Nanobody substitutions against a bacterial GTP pyrophosphokinase

The site on this bacterial GTP pyrophosphokinase posed a problem of mixed chemistry. Its largely helical surface set nonpolar side chains among polar and charged ones, so a binder had to cover the former without stripping water from the latter and leaving them unpartnered. All structures and outcomes here were computed, and none was tested experimentally.

Target sequence: MLSKAIGIATNAFQGVIDAKGNPYIDHAMRVMSKMDTEEEKIIAVLHDVVEDTEMTLHELQEAGFSRTVLETIGMLTKKPDMKYFDYIEDIHSSELASKIKIAEIEDNQDIMRVRKMSFQTYTAAERVKKTLAILRDEGSGGKF

Starting nanobody (VHH): EVQLVESGGGLVQAGGSLRLSCVASGIGANLDSMAWYRQPPGNERDWVATIFQDSTYYADSVKGRFTVSRDNAKNTLYLQMNSLEPEDTATYYCWDLSRDIWGQGTLVTVSS

Folding the sequences together gives this model.
């Protein structure tokens, strides 16, 4: 299933770049490389496919991905009318989704330092700090 | 500015083998994140194989028959294709994932 996920992500992100000119597939592969299990790697490489391409959760279901994979990708896909911290609290309810989201944010921070790009605005930097504090707290998912 | 040039395509009979090359040139060229795609006549490009850092990944249709490799000293990516079938007929492209750069392609025709 991992090879299928990589093929799907590679096809879907073809020609897709972020606002800073970086290919999304490269980001997806880096986040995947930080994961430990095959299931985590599948979710990581596909994590933005539904949000950032025309690919749908239905198409991923037809490809044969597990309920856990589909549910976690669904949690990681922010709906347009959802408030940002409501989205983060939903992710925090899942240890698996939290792990993927933290790795995504860390990759974005690493690429900023490596390329010596201007950091985000003050407000954006504060949002990153608050997000990581929520996702990394001692009560992740099942602790309470 | 990185450029990719594929070569090694040609006509081969079913069951045969062929080795494709993709030479990367230009300042900053490297082979850390590379893929092979193919475009069958009249169809869209399909993913074939990826090499990312030290790991390799293959589409199910080519597993066990195709092997991606690289020679960093020559800045060359290879695709070894064995047990070729008529369905493998396509123009084959290499792609640098980190730079979003494509080669011109090399045609492979597999006759029955």

Residues are numbered sequentially along each chain, not by an antibody scheme. Every substitution was made in the binder, and each variant was compared with the parent sequence, the best design up to that point. The starting nanobody could not be placed reliably on the target.

1. The F52L/L97W substitutions were predicted to compromise affinity. They removed an aromatic ring from CDR2 and added a larger one to CDR3. Neither design had a dependable binding geometry, so contacts could not explain the decline, and the pair was dropped.

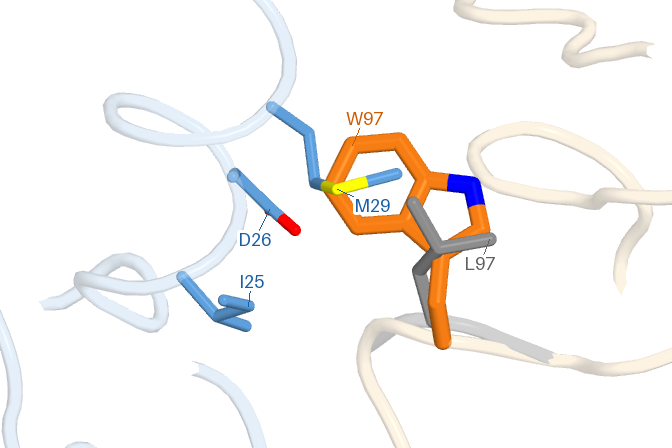
L97W near target Ile25, Asp26 and Met29, with the old binder laid onto the new pose (old side chain gray, new orange, target residues blue). These views use one predicted model apiece and draw its polar contacts as dashes; the text goes by what most predictions agree on, which may be fewer bonds.

2. Y57I/Y58Q was computed to be unfavorable for binding. Two neighboring CDR2 tyrosines gave way to a branched hydrocarbon and an amide. The binder's position remained uncertain, and neither substitution could be blamed individually.

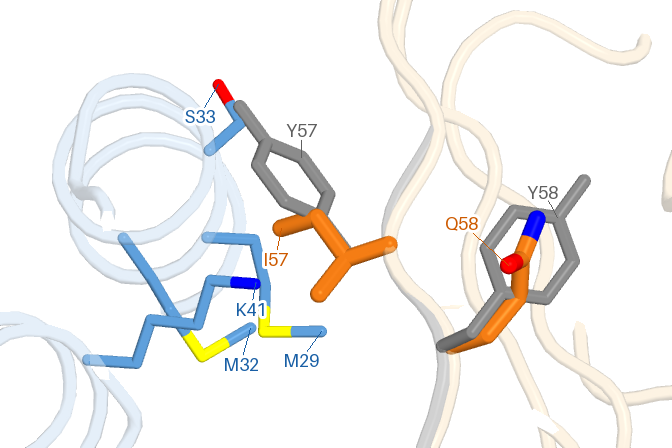
Y57I/Y58Q with target Met29, Met32, Ser33 and Lys41, the old binder laid onto the new pose.

3. The F52G variant was expected to bind more weakly than the parent sequence. Glycine removed this CDR2 side chain entirely and allowed more backbone freedom. Either could have been costly, but there was no trustworthy complex in which to tell.

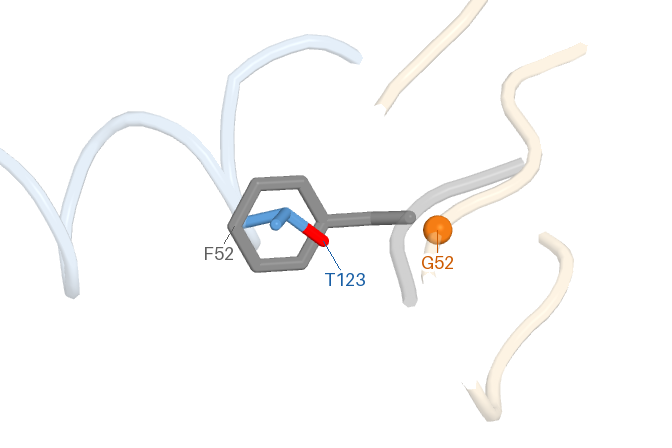
F52G and target Thr123, with the old binder laid onto the new pose.

4. The modelled effect of Y57H on binding was a reduction. Histidine kept a ring at this CDR2 position, though a smaller and more polar one. Again no reliable contacts were available, and the starting sequence remained the parent.

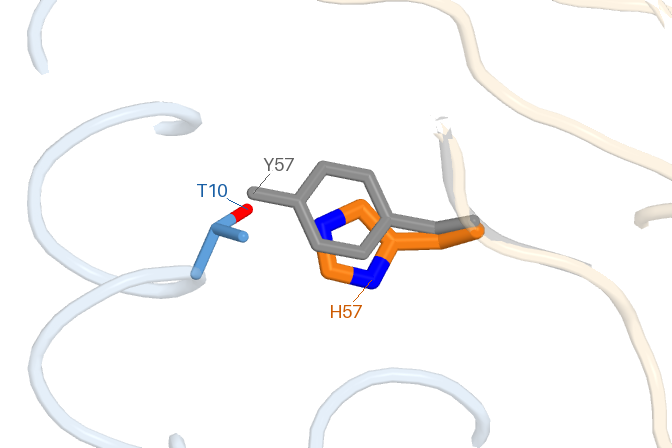
Y57H and target Thr10, with the old binder laid onto the new pose.

5. Y58L boosted predicted affinity and was carried forward. The binder now settled into a defined position, although its new CDR2 leucine only grazed target Ser3. So slight a contact hardly explained the gain; removing the bulky tyrosine may have let neighboring residues seat against the target.

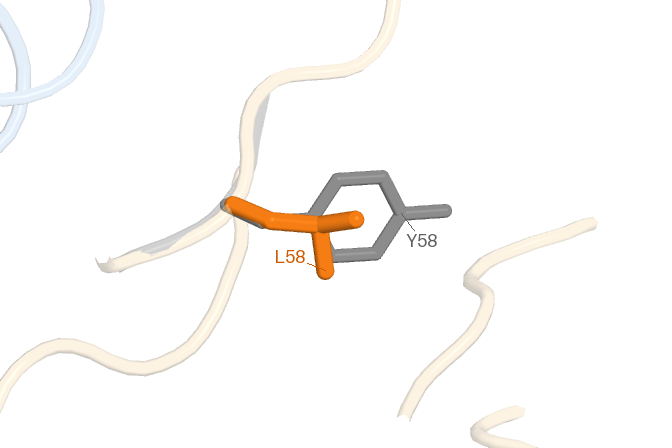
Y58L, with no target residue close enough to be drawn.

6. S33R/Y57H was predicted to be strongly unfavorable for binding. In the parent sequence, binder Ser33 in CDR1 hydrogen-bonded to target Asp26, and binder Tyr57 lay against target Ile6. The variant lost its defined placement. Arginine may have been too long for the serine's space, or histidine too polar beside isoleucine.

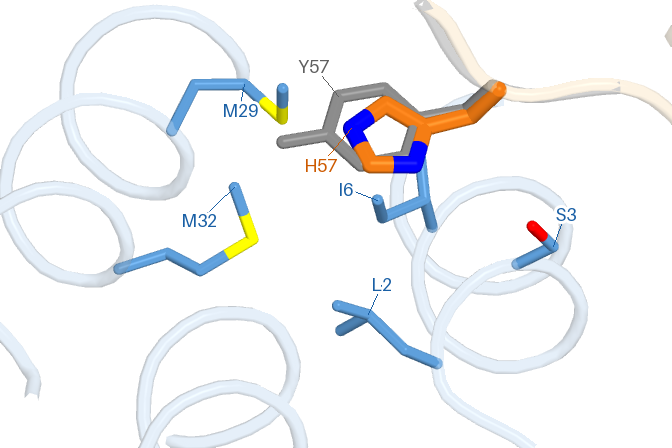
Y57H with target Leu2, Ser3, Ile6, Met29 and Met32, the variant laid onto the parent's pose.

7. The L97R variant was expected to bind far more weakly than the parent sequence. Leu97 in CDR3 had rested on target Ile25, and with arginine the complex could no longer be modelled with confidence. Despite the nearby target Asp26, this position appeared to need nonpolar contact more than a positive charge.

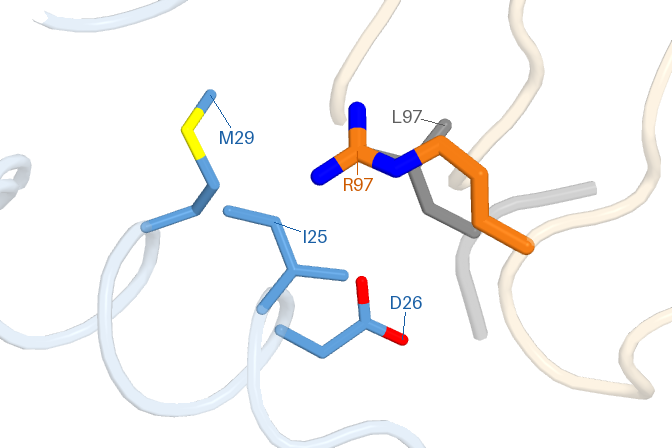
L97R with target Ile25, Asp26 and Met29.

8. The computed effect of L97F/D100N was a large improvement, and both CDR3 substitutions were kept. Where leucine had reached only target Ile25, the broader Phe97 also covered Asp26 and Met29. Binder Asp100 had skimmed target Gly15 and Pro23, whereas the neutral Asn100 sat against Pro23. These gains apparently outweighed the loss of binder Tyr37's contact with target Asn11 and its hydrogen bond to Gln14.

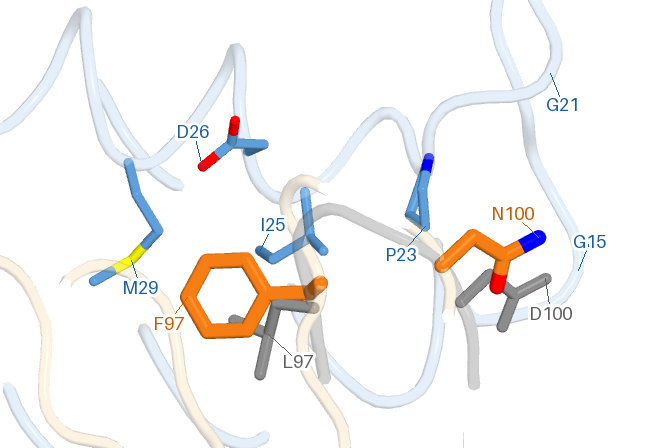
L97F/D100N with target Gly15, Gly21, Pro23, Ile25, Asp26 and Met29.

9. Y57L/N100T severely compromised predicted affinity. Binder Tyr57 had spanned a hydrophobic patch of target Leu2, Ile6, Met29 and Met32, while Asn100 met Pro23. No reliable placement survived. Leucine may have lacked the ring's reach, though threonine could also have contributed.

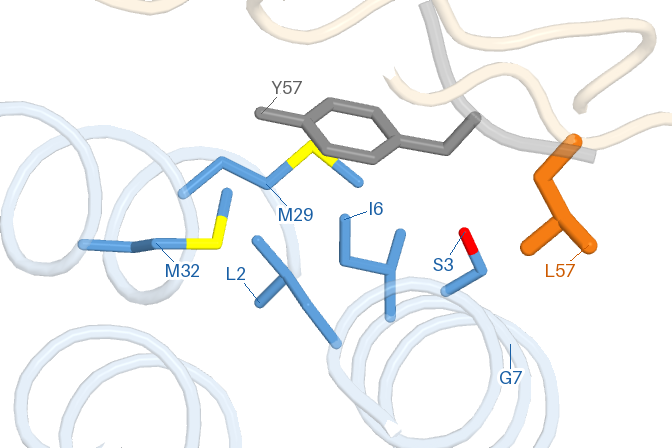
Y57L with target Leu2, Ser3, Ile6, Gly7, Met29 and Met32.

10. F97L was modelled as unfavorable for binding. The restored leucine held on to target Ile25 but gave up Asp26 and Met29. Because binder Asn100 stayed, this variant isolated a benefit of phenylalanine, probably its wider coverage, and Phe97 was retained.

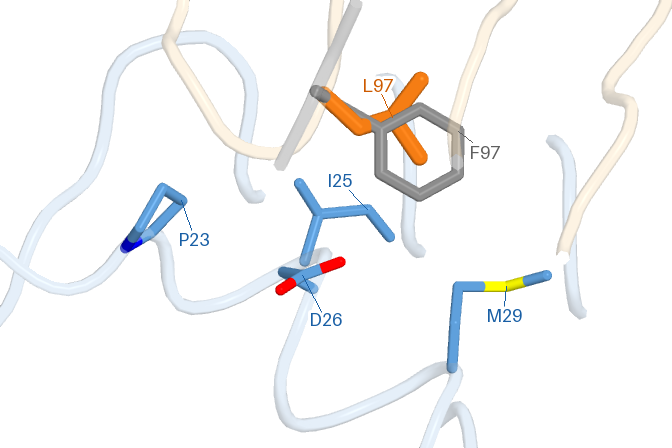
F97L with target Pro23, Ile25, Asp26 and Met29.

11. The D32R/Q53R/L58V variant was predicted to bind more tightly and became the parent sequence. In CDR2, Gln53 had only brushed target Ser33, whereas Arg53 hydrogen-bonded to it. Binder position 58 still just grazed target Ser3, and binder position 32 in CDR1 made no persistent contact before or after. The hydrogen bond was a plausible cause, but the substitutions were not separated, and they also made the binder more positive.

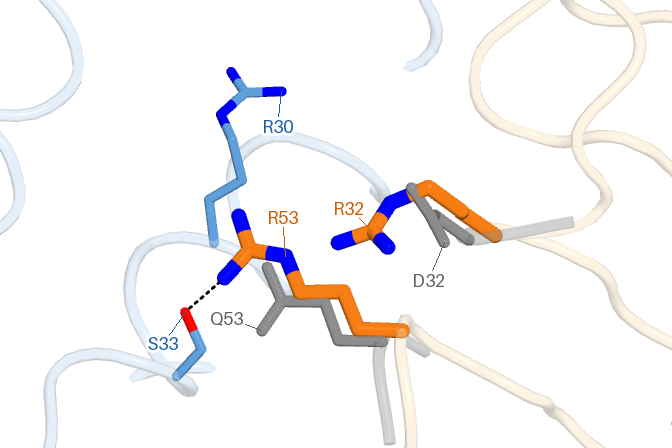
Q53R and D32R with target Arg30 and Ser33.

12. The expected effect of Y57R/F97Y on binding was a large reduction. Binder Tyr57 had covered target Ile6, Met29 and Met32, and Phe97 had covered Ile25, Asp26 and Met29. The variant had no dependable placement. Both substitutions added polarity at largely nonpolar contacts, one a charge and the other a hydroxyl, so either could have been responsible.

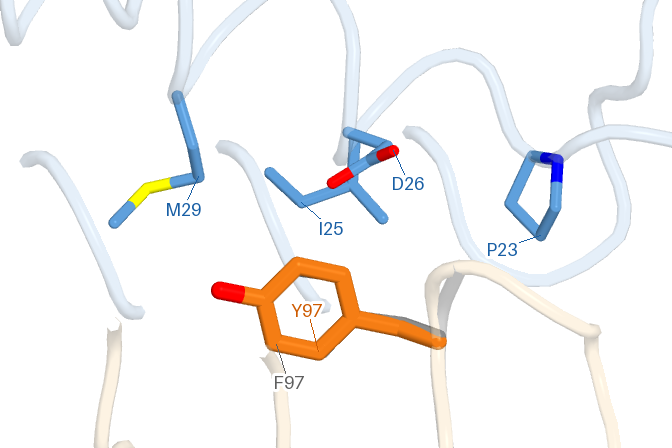
F97Y with target Pro23, Ile25, Asp26 and Met29, the variant laid onto the parent's pose.

13. R32D/F52Y/F97L lowered predicted affinity. Binder position 32 still had no lasting partner. Tyr52 kept the phenylalanine's contact with target Met29 but not Arg30, and Leu97 reached only Ile25. Binder Ser33 also lost its hydrogen bond to target Asp26, and binder Trp47 left target Ser3 and Ile6. Since F97L had been costly alone, the other two substitutions could not be judged.

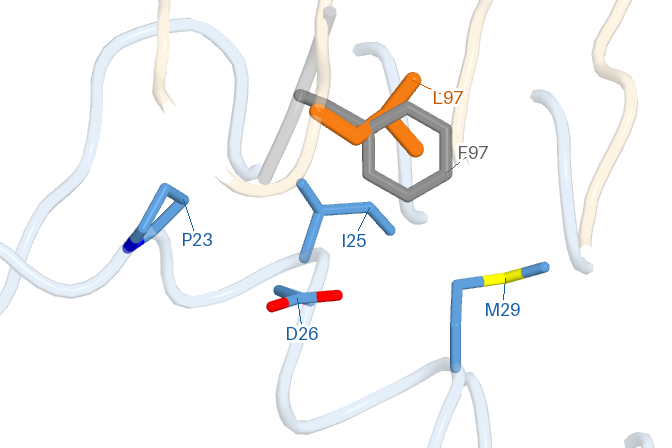
F97L with target Pro23, Ile25, Asp26 and Met29.

14. Y57M/V58D/W95Y was computed to be highly unfavorable for binding, and the binder's position again became uncertain. Flexible methionine replaced the ring over target Ile6, Met29 and Met32, and a charge replaced the valine near Ser3. In CDR3, a smaller ring replaced Trp95, which had bridged target Thr10, Gln14 and Ile25. Lost aromatic surface was a likely, but unisolated, cause.

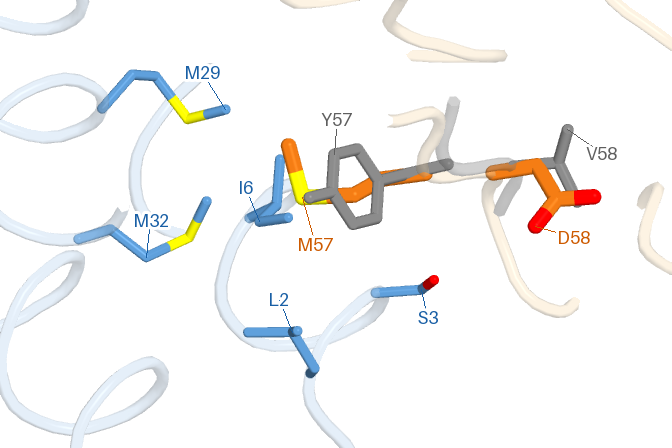
Y57M/V58D with target Leu2, Ser3, Ile6, Met29 and Met32, the variant laid onto the parent's pose.

15. The F97L/S98T variant was expected to bind more weakly than the parent sequence. In CDR3, Ser98 had lightly touched target Pro23 and Asp26, and Thr98 gained a hydrogen bond to Asp26. However, binder Ser33 lost its own bond to that aspartate, Trp95 lost target Gln14, and Leu97 again met only Ile25. The new bond apparently did not repay these losses.

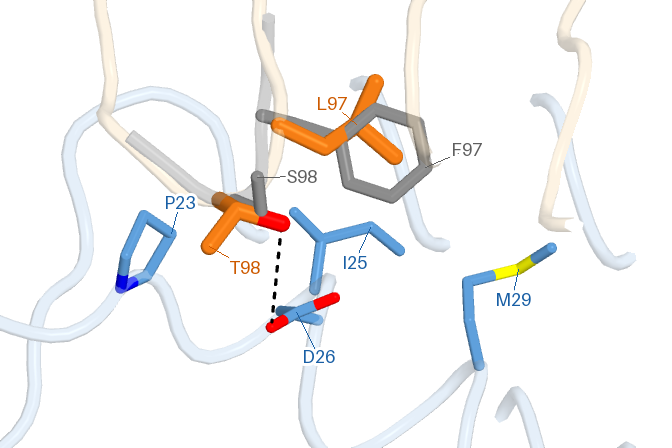
F97L/S98T with target Pro23, Ile25, Asp26 and Met29.

16. The predicted effect of A29S/R53Y/F97L was a large reduction. Binder position 29 in CDR1 had no stable contact as either residue, Tyr53 forfeited the hydrogen bond to target Ser33, and Leu97 retained only Ile25. Binder Trp47 gained a backbone hydrogen bond with target Asn11 but left Ser3, while Trp95 lost target Gln14. The drop exceeded that of the other F97L variants, hinting that Arg53 mattered, although A29S was not excluded.

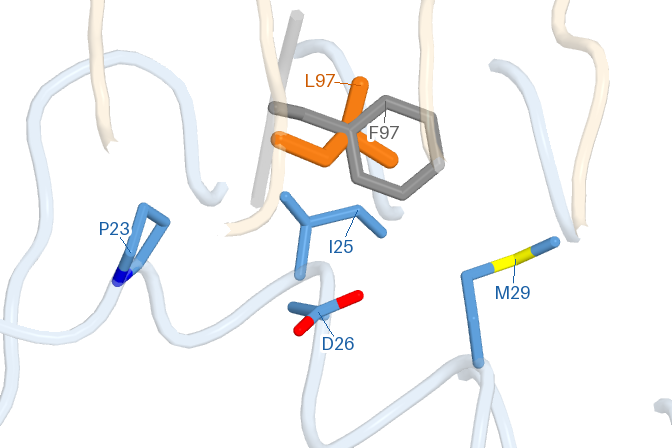
F97L with target Pro23, Ile25, Asp26 and Met29.

The best design overall was variant 11, which carried D32R/Q53R/Y58V/L97F/D100N relative to the start. It had a confidently modelled interface and was predicted to bind far better than the starting nanobody.

Final sequence: EVQLVESGGGLVQAGGSLRLSCVASGIGANLRSMAWYRQPPGNERDWVATIFRDSTYVADSVKGRFTVSRDNAKNTLYLQMNSLEPEDTATYYCWDFSRNIWGQGTLVTVSS

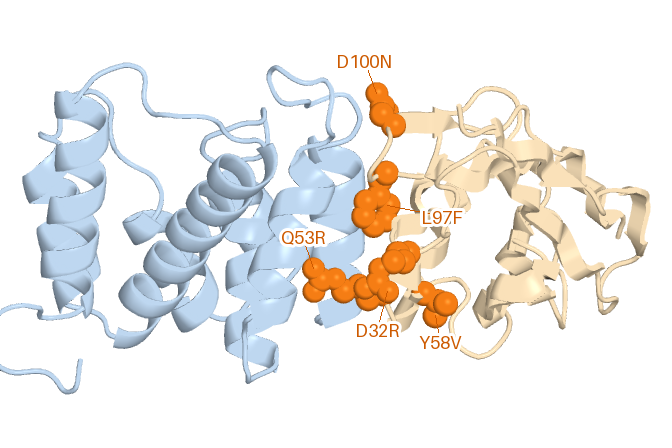
The whole final complex, with the target pale blue, the binder pale orange and side chains that differ from the start as orange spheres.

The predictions favored broad aromatic side chains over the target's hydrophobic residues. Binder Phe97, spanning target Ile25, Asp26 and Met29, had the most direct support. Binder Tyr57 covered target Ile6, Met29 and Met32, and every variant that replaced it fared worse, though usually with other substitutions present. Binder Phe52 lay on target Met29 and Arg30, and Trp95 on Thr10, Gln14 and Ile25. Three framework aromatics, never varied, extended the interface: Trp47 on target Ser3, Ile6, Gly7 and Thr10, Tyr37 contacting and hydrogen-bonding to Thr10 and Asn11, and Trp102 on Gln14.

Around these rings, the favored design placed hydrogen-bonding side chains: a small serine at binder position 33 for target Asp26, and a long arginine at position 53 for target Ser33. An aliphatic residue was preferred to tyrosine at binder position 58, while Arg32 and Asn100 were carried along without individual proof. The predictions argued against a charge or a smaller side chain at binder position 97, replacing Tyr57, shrinking Phe52, and trading aromatic coverage for an isolated hydrogen bond.